Interviewer: This site on ferrous iron transport protein A mixes exposed leucines with lysines, arginines and acidic residues. How does an antibody cover the greasy parts while satisfying the charges?

The target is: MENLRPLCLIPMGKTGSIKKITGKDIIKRRLMDLGFVEGTAVKAVRKSPTGDPTAYLVKGVLIALRKEEASMVLCVEGGVSNERGFPRGD

The starting Fv is: VH: QVQLVQSGAEVKETGESLNISCKVSGNTSTTDYNSWVRQMPGNGLEWMGRINLFVSVTNYRPSFQGHVTISADKSTSTAYLQWRSLKASDTAMYYCAREGFGPSPGGHWADVIEIWGQGTMVTVSS VL: EIVMTQSPLTLPVTPGAPASISCRSSQSLLDSDGNNELDWYLQKPGQSPQLLIYLTSIRASGVPDRFSGSGSGTDFTLKISRVEAEDVGVYYCMQEYDDDDFGQGTRLEIK

A model of the two together, with the target as the first chain:
Amino acid sequence: MENLRPLCLIPMGKTGSIKKITGKDIIKRRLMDLGFVEGTAVKAVRKSPTGDPTAYLVKGVLIALRKEEASMVLCVEGGVSNERGFPRGD
Amino acid sequence: QVQLVQSGAEVKETGESLNISCKVSGNTSTTDYNSWVRQMPGNGLEWMGRINLFVSVTNYRPSFQGHVTISADKSTSTAYLQWRSLKASDTAMYYCAREGFGPSPGGHWADVIEIWGQGTMVTVSS
Amino acid sequence: EIVMTQSPLTLPVTPGAPASISCRSSQSLLDSDGNNELDWYLQKPGQSPQLLIYLTSIRASGVPDRFSGSGSGTDFTLKISRVEAEDVGVYYCMQEYDDDDFGQGTRLEIK
């Protein structure tokens, strides 16, 4: 099994490739509208001074997500797109 | 493989507190959730909520929010279901279950409840 | 919140006959990956529930091929091509689209 993990567990400076968004429908759709969709690379850029939220780079835009929201985004660490490709869009 | 062992049956009175447990053994993933499912006498499965032991994020079915507390101890791989004040309507069988996320045919990832504990019967007398 | 409605609630079947159980959701269960997030479970008498079908049509490990699932959007069906005595129990559909939620159950009986 590939190292699938919640986005909130991707280390700062590292990239994950999105595999699925889980959770409540309205929040899931909002994340998708912001660019969090399967195959997209997301980089964990930095945490706020209090440790939450975290800024994520997705499709060239910095999006702040709290741990609860980021935990809904399931990724493979290392930026592997579609389990086979390596995304270069971060 | 993964096994879920629940704490023993409980007989309680209305107003008492209760904490039942579900110990997880075997290999786990940071994407795994421990879910709680209620089955009242006369049946019907009701999903109550879940917790990810590694992230400590909890999701509740709205009707259970505020009525029970779902928690976990990562160091012991144990999930808990807790009441501060039991009601007679809390009489039920309670299952814990492992909700795992993994590959499926066709190259997609699936999120399924595939491993269930033995159940904990809770009886609350008024 | 997504409401899951099963029919029939009780299904008496002659041994060897086919059986069909319907599950309807109040919202589409089709996710962004093109998957319908609908699972089926069986709870045999005195036992914990067990997974039968996930993602509408995929049989879980060890489930006989007489069980099949189909459907899309809001309408889903579980079929048993030839019911055996061991199939007695309560069948539940469950959506995984927006948190988990079960249907009310269908009790399969041998008549």

Designer: It has to match shape and charge together. Every structure and outcome here is computed, and none is measured. Numbering runs sequentially along each chain, and each trial is compared with the parent, the best design so far.

Interviewer: What comes of heavy-chain Trp109 to Tyr in CDR-H3, with light-chain Tyr97 to Asn in CDR-L3?

Designer: The pair is predicted to strengthen binding and becomes the parent. Tyr109 keeps tryptophan's contact with target Leu4, though not Met1 or Lys19. Asn97 trades hydrogen bonds to target Asp25 and Arg29 for a backbone-to-backbone bond with Asp25. Neither substitution can be credited alone.

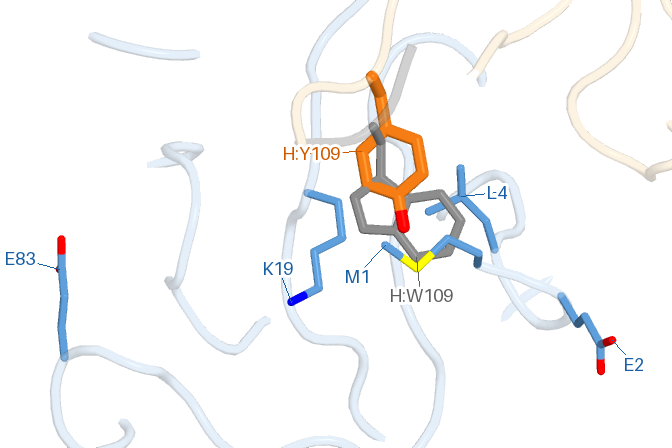
Heavy-chain Trp109 to Tyr near target Met1, Leu4 and Lys19, with the old side chain gray, the new orange and the target blue. In every panel, a dashed line is a polar contact in that particular model; the description keeps to bonds found in a majority of the models.

Interviewer: And heavy-chain Tyr33 to Ser in CDR-H1, with light-chain Asp33 to Tyr in CDR-L1?

Designer: Predicted binding holds level, so the parent stays. The heavy-chain tyrosine only grazed target Ser71, leaving little to lose. The light chain gives up salt bridges to target Lys20 and Lys28 and merely brushes Glu38, so the contacts don't explain this tolerance.

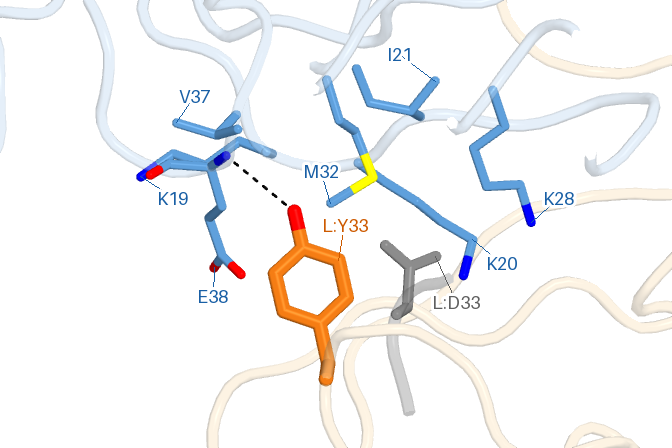
Light-chain Asp33 to Tyr near target Lys20, Lys28 and Glu38.

Interviewer: What about light-chain Ser32 to Asp, in CDR-L1?

Designer: It makes little predicted difference and is set aside. Serine hydrogen-bonds to target Asp25, whereas aspartate rests against Met32, perhaps avoiding the like charge. Its light-chain neighbours Asp31 and Asp33 lose their bridges to target Lys28.

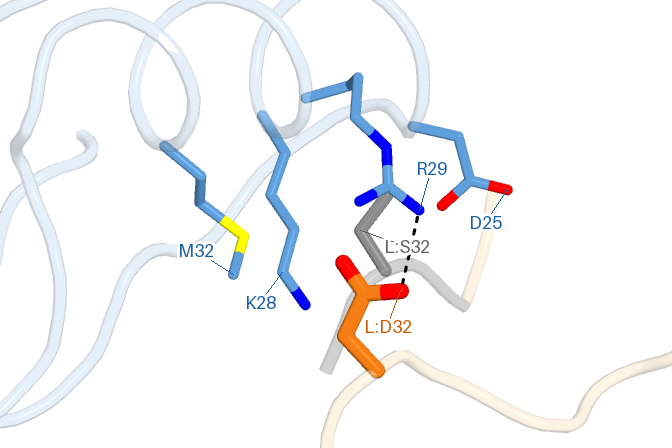
Light-chain Ser32 to Asp near target Asp25, Lys28 and Met32.

Interviewer: Suppose light-chain Ser32 goes to Glu, and heavy-chain Thr31 to Ile in CDR-H1?

Designer: That is predicted to weaken binding sharply. Thr31 sat against target Leu4, Arg5, Pro6 and Leu74, and Ser32 bonded to Asp25. The variant has no reliable placement, so its new contacts are unknown.

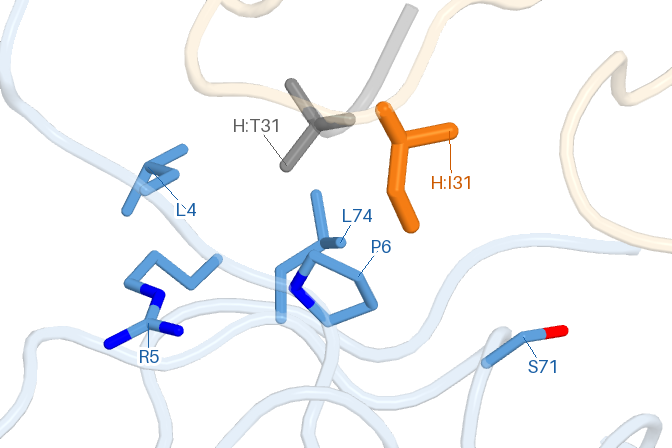
Heavy-chain Thr31 to Ile near target Leu4, Pro6 and Leu74.

Interviewer: How do heavy-chain Pro103 to Lys and Asp111 to Glu fare, both in CDR-H3?

Designer: Together they are predicted to strengthen binding, and both carry forward. Neither old residue held steady contact. Lys103 now forms a salt bridge with target Glu2, the longer Glu111 just reaches Thr22, and heavy-chain Tyr109 meets target Lys19. The charge pair plausibly contributes.

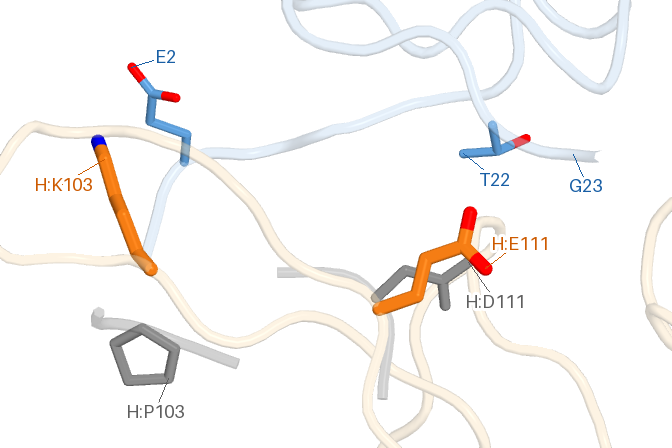
Heavy-chain Pro103 to Lys and Asp111 to Glu near target Glu2 and Thr22.

Interviewer: Take heavy-chain Thr31 to Tyr, with Phe54 to Asn in CDR-H2.

Designer: The model expects weaker binding. Tyr31 retains only target Leu74 from threonine's patch, and Asn54 skims Leu9, where phenylalanine had no stable contact. Heavy-chain Thr30 leaves target Leu9, while Phe101 and Tyr109 stop packing against target Lys20.

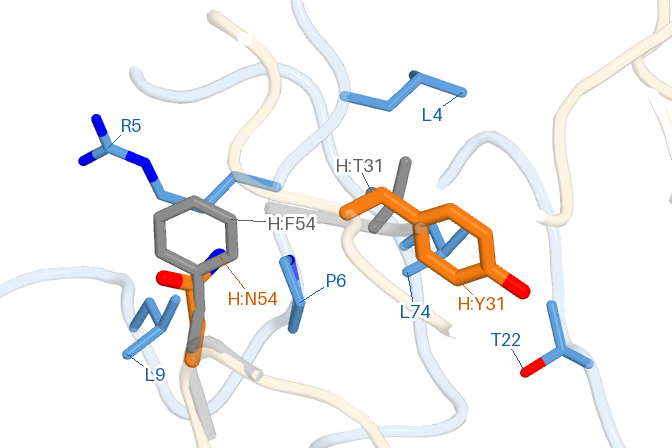
Heavy-chain Thr31 to Tyr and Phe54 to Asn near target Leu9 and Leu74.

Interviewer: And heavy-chain Thr31 to Tyr alone?

Designer: Predicted binding is about unchanged, and the parent stands. The ring covers target Leu4, Pro6 and Leu74 but misses Arg5. Heavy-chain Glu111 gains a hydrogen bond to target Gly23's backbone, while Tyr109 loses target Lys19. This suggests the previous loss involved Asn54, alone or in combination.

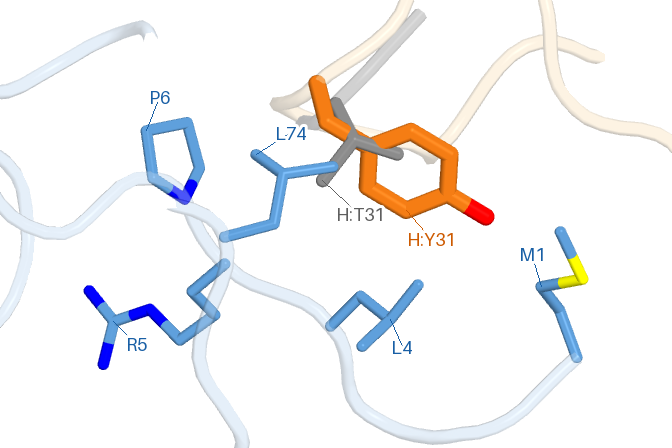
Heavy-chain Thr31 to Tyr near target Leu4, Arg5, Pro6 and Leu74.

Interviewer: What of heavy-chain Thr31 to Asn, with Val57 to Thr in CDR-H2?

Designer: These are predicted to weaken binding. Asn31 keeps target Leu4 and Leu74 but loses Arg5 and Pro6. Thr57 preserves valine's packing against target Lys67 and Glu68, adding a hydrogen bond to Ser71. Both are more polar, which may suit these packing roles poorly.

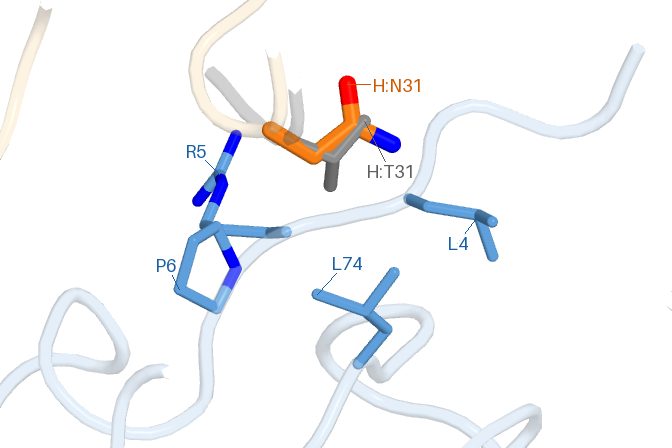
Heavy-chain Thr31 to Asn near target Leu4, Pro6 and Leu74.

Interviewer: Consider heavy-chain Arg50 to Gly in CDR-H2, with Tyr109 to Pro.

Designer: Predicted binding weakens greatly, with no trustworthy pose. Arg50 hardly met target Gly23, but Tyr109 lay against Leu4, Lys19 and Lys20 and hydrogen-bonded to Glu2 and, through its backbone, Lys20. Proline lacks both the hydroxyl and the backbone NH, though losing arginine could also matter.

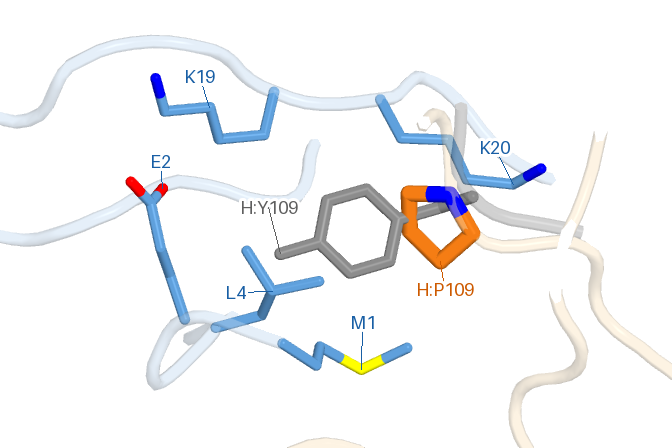
Heavy-chain Tyr109 to Pro near target Glu2, Leu4 and Lys20.

Interviewer: And heavy-chain Arg50 to Tyr with Val55 to Met, both in CDR-H2?

Designer: Much weaker binding is predicted, again without a dependable pose. Val55 nestled against target Cys8 and Leu9, its backbone bonded to Lys67, and methionine may be too long there. Alternatively, Arg50 may support the loops despite its slight target contact.

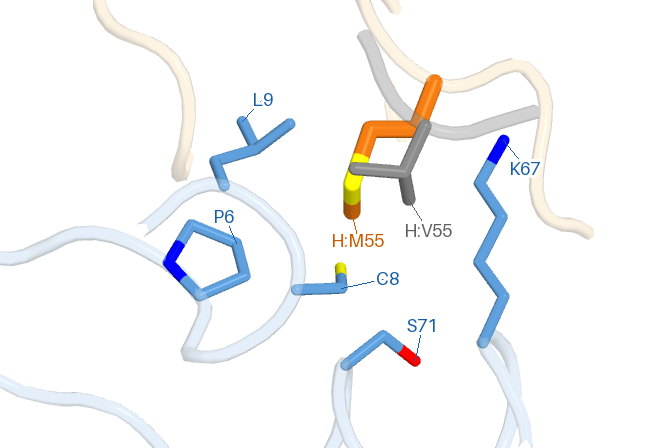
Heavy-chain Val55 to Met near target Cys8, Leu9 and Lys67.

Interviewer: What happens with light-chain Asp31 to Arg in CDR-L1 and Asp98 to Tyr in CDR-L3?

Designer: Predicted binding is much the same, so neither is kept. Position 31 exchanges a bridge to target Lys28 for a like charge near Lys20. Position 98 goes from grazing target Lys24 to lying against Asp25. The pose shifts, and new hydrogen bonds from heavy-chain Arg50 and His108 to target Thr22 and Glu38, respectively, may compensate.

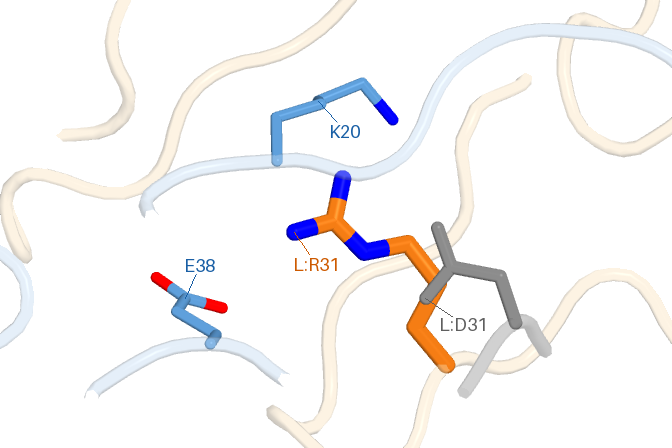
Light-chain Asp31 to Arg near target Lys20 and Glu38, with the old binder laid onto the new pose.

Interviewer: How about heavy-chain Glu111 to Phe with light-chain Asp33 to Pro?

Designer: The combination is predicted to weaken binding severely, and no credible pose emerges. Glu111 brushed target Thr22, and Asp33 bridged Lys20 and Lys28. Tyrosine removed those bridges without cost, so I suspect proline's rigidity or phenylalanine's bulk.

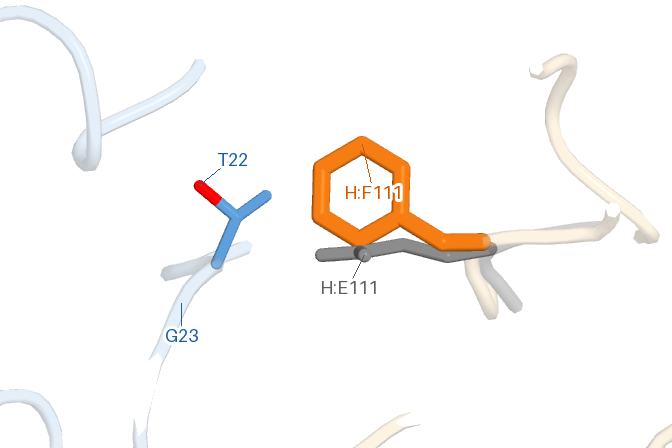
Heavy-chain Glu111 to Phe near target Thr22 and Gly23, laid onto the parent's pose.

Interviewer: And heavy-chain Tyr109 to Lys with light-chain Asp98 to Ser?

Designer: Binding weakens in the prediction. Lys109 holds on to target Lys20 but loses Glu2, Leu4 and Lys19, while Ser98 drops a faint contact with Lys24. Light-chain Glu37 also loses its bridge to target Lys20. A positive charge may be unwelcome beside these lysines.

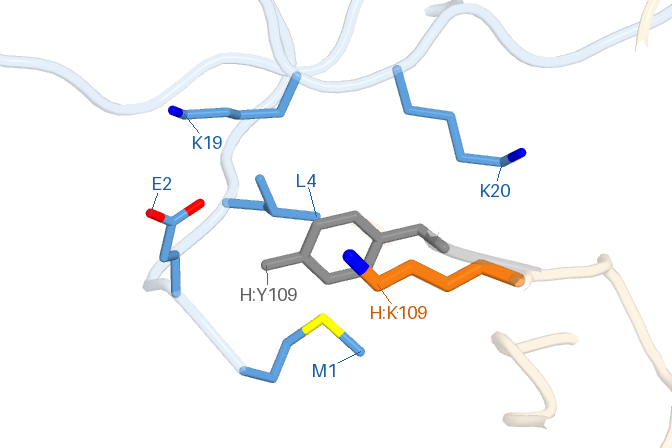
Heavy-chain Tyr109 to Lys near target Glu2, Leu4 and Lys20.

Interviewer: What about heavy-chain Thr30 to Asp in CDR-H1 and Phe101 to Leu in CDR-H3?

Designer: They are predicted to strengthen binding, giving a new parent. Asp30 keeps target Leu9, adds Pro6 and forms a salt bridge with Arg5. Leu101 keeps target Leu74 and trades Lys20 and Thr22 for Leu4. Acid meets base and leucine meets leucine, so either could help.

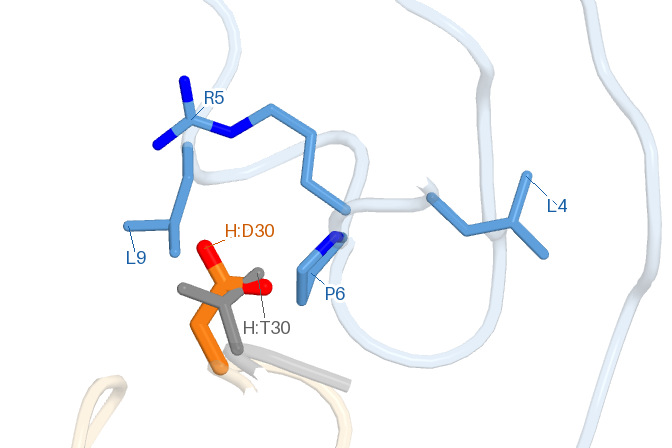
Heavy-chain Thr30 to Asp near target Arg5, Pro6 and Leu9.

Interviewer: Take heavy-chain Glu111 to Asn, with light-chain Glu37 to Ile in CDR-L1.

Designer: Weaker binding is predicted. Position 111 loses target Thr22, position 37 loses its bridge to Lys20, and light-chain Asn97 lets go of target Asp25. Light-chain Asp31 picks up target Lys20, apparently without making up the difference.

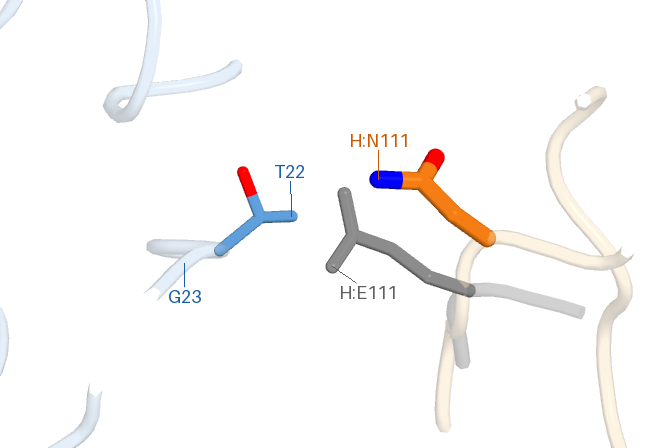
Heavy-chain Glu111 to Asn near target Thr22 and Gly23.

Interviewer: And heavy-chain Val57 to Ala with Tyr109 to Trp?

Designer: This pair is also predicted to weaken binding. Ala57 still touches target Lys67 and Glu68, with less side chain to offer. Trp109 retains target Leu4 and Lys20 but loses the hydrogen bond to Glu2, hinting that tyrosine's hydroxyl matters.

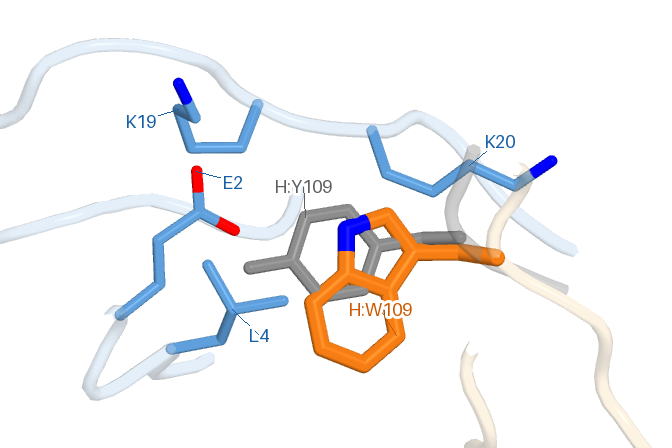
Heavy-chain Tyr109 to Trp near target Glu2, Leu4 and Lys20.

Interviewer: What does heavy-chain Thr31 to Tyr do on this parent?

Designer: Here it is predicted to strengthen binding, and it is kept. Again the ring covers target Leu4, Pro6 and Leu74 and gives up Arg5, while heavy-chain Tyr109 gains target Met1. The same substitution was neutral earlier. Perhaps Asp30 now takes care of the arginine, or the smaller Leu101 leaves room.

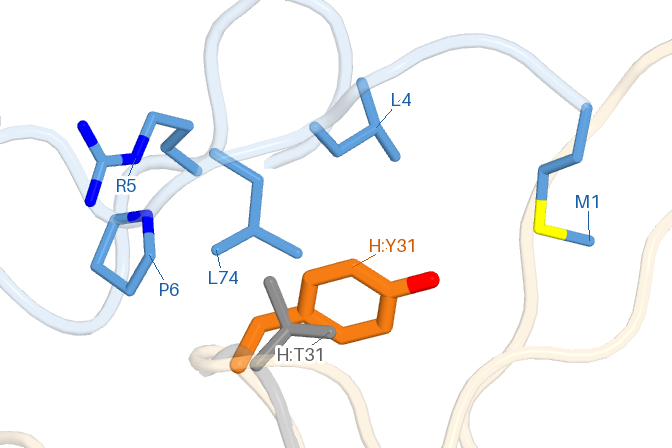
Heavy-chain Thr31 to Tyr near target Met1, Leu4, Pro6 and Leu74.

Interviewer: And heavy-chain Gly106 to Asn, in CDR-H3?

Designer: Predicted binding barely moves, and glycine stays. Neither residue makes lasting contact with the target.

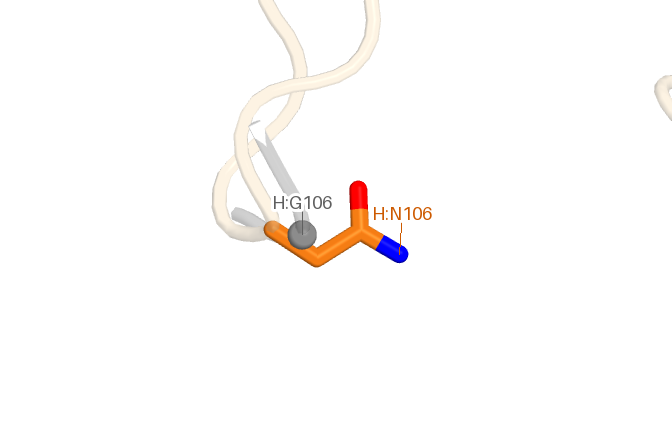
Heavy-chain Gly106 to Asn, with no target residue close enough to draw.

Interviewer: Which design comes out best?

Designer: The one with heavy-chain Asp30, Tyr31, Leu101, Lys103, Tyr109 and Glu111, plus light-chain Asn97. It is predicted to bind far more strongly than the start, with a confidently modelled interface.

Its sequence is: VH: QVQLVQSGAEVKETGESLNISCKVSGNTSDYDYNSWVRQMPGNGLEWMGRINLFVSVTNYRPSFQGHVTISADKSTSTAYLQWRSLKASDTAMYYCAREGLGKSPGGHYAEVIEIWGQGTMVTVSS VL: EIVMTQSPLTLPVTPGAPASISCRSSQSLLDSDGNNELDWYLQKPGQSPQLLIYLTSIRASGVPDRFSGSGSGTDFTLKISRVEAEDVGVYYCMQENDDDDFGQGTRLEIK

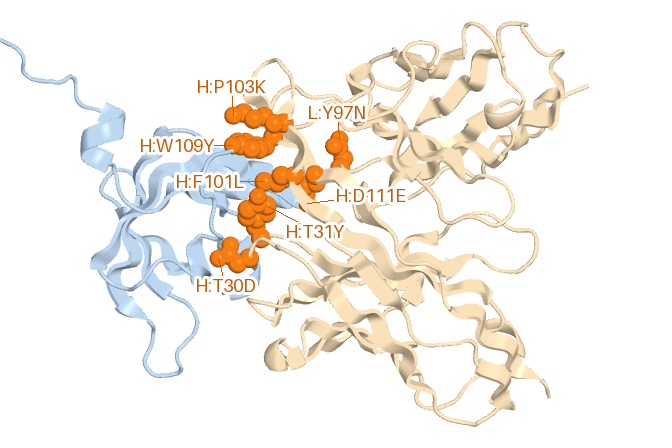
The whole final complex, with the target pale blue, the binder pale orange and the changed side chains as orange spheres.

Interviewer: So what does this target want?

Designer: The predictions favor covering target Leu4, Pro6 and Leu74 with heavy-chain Tyr31 and Leu101, alongside an acid at 30 for target Arg5. They favor heavy-chain tyrosine at 109, bonded to target Glu2 and Lys20, and valines at 55 and 57 against target Leu9 and Lys67. Heavy-chain Lys103 and Glu111 help as a pair, although the lysine's bridge is not evident in the final model.

On the light chain, they favor acids facing target Lys20, Lys24 and Lys28, though some are dispensable, and small polar residues at 32 and 97 beside target Asp25. They disfavor variants that replace heavy-chain Arg50 or Tyr109, or put proline into contacting loops, but those warnings all come from paired substitutions.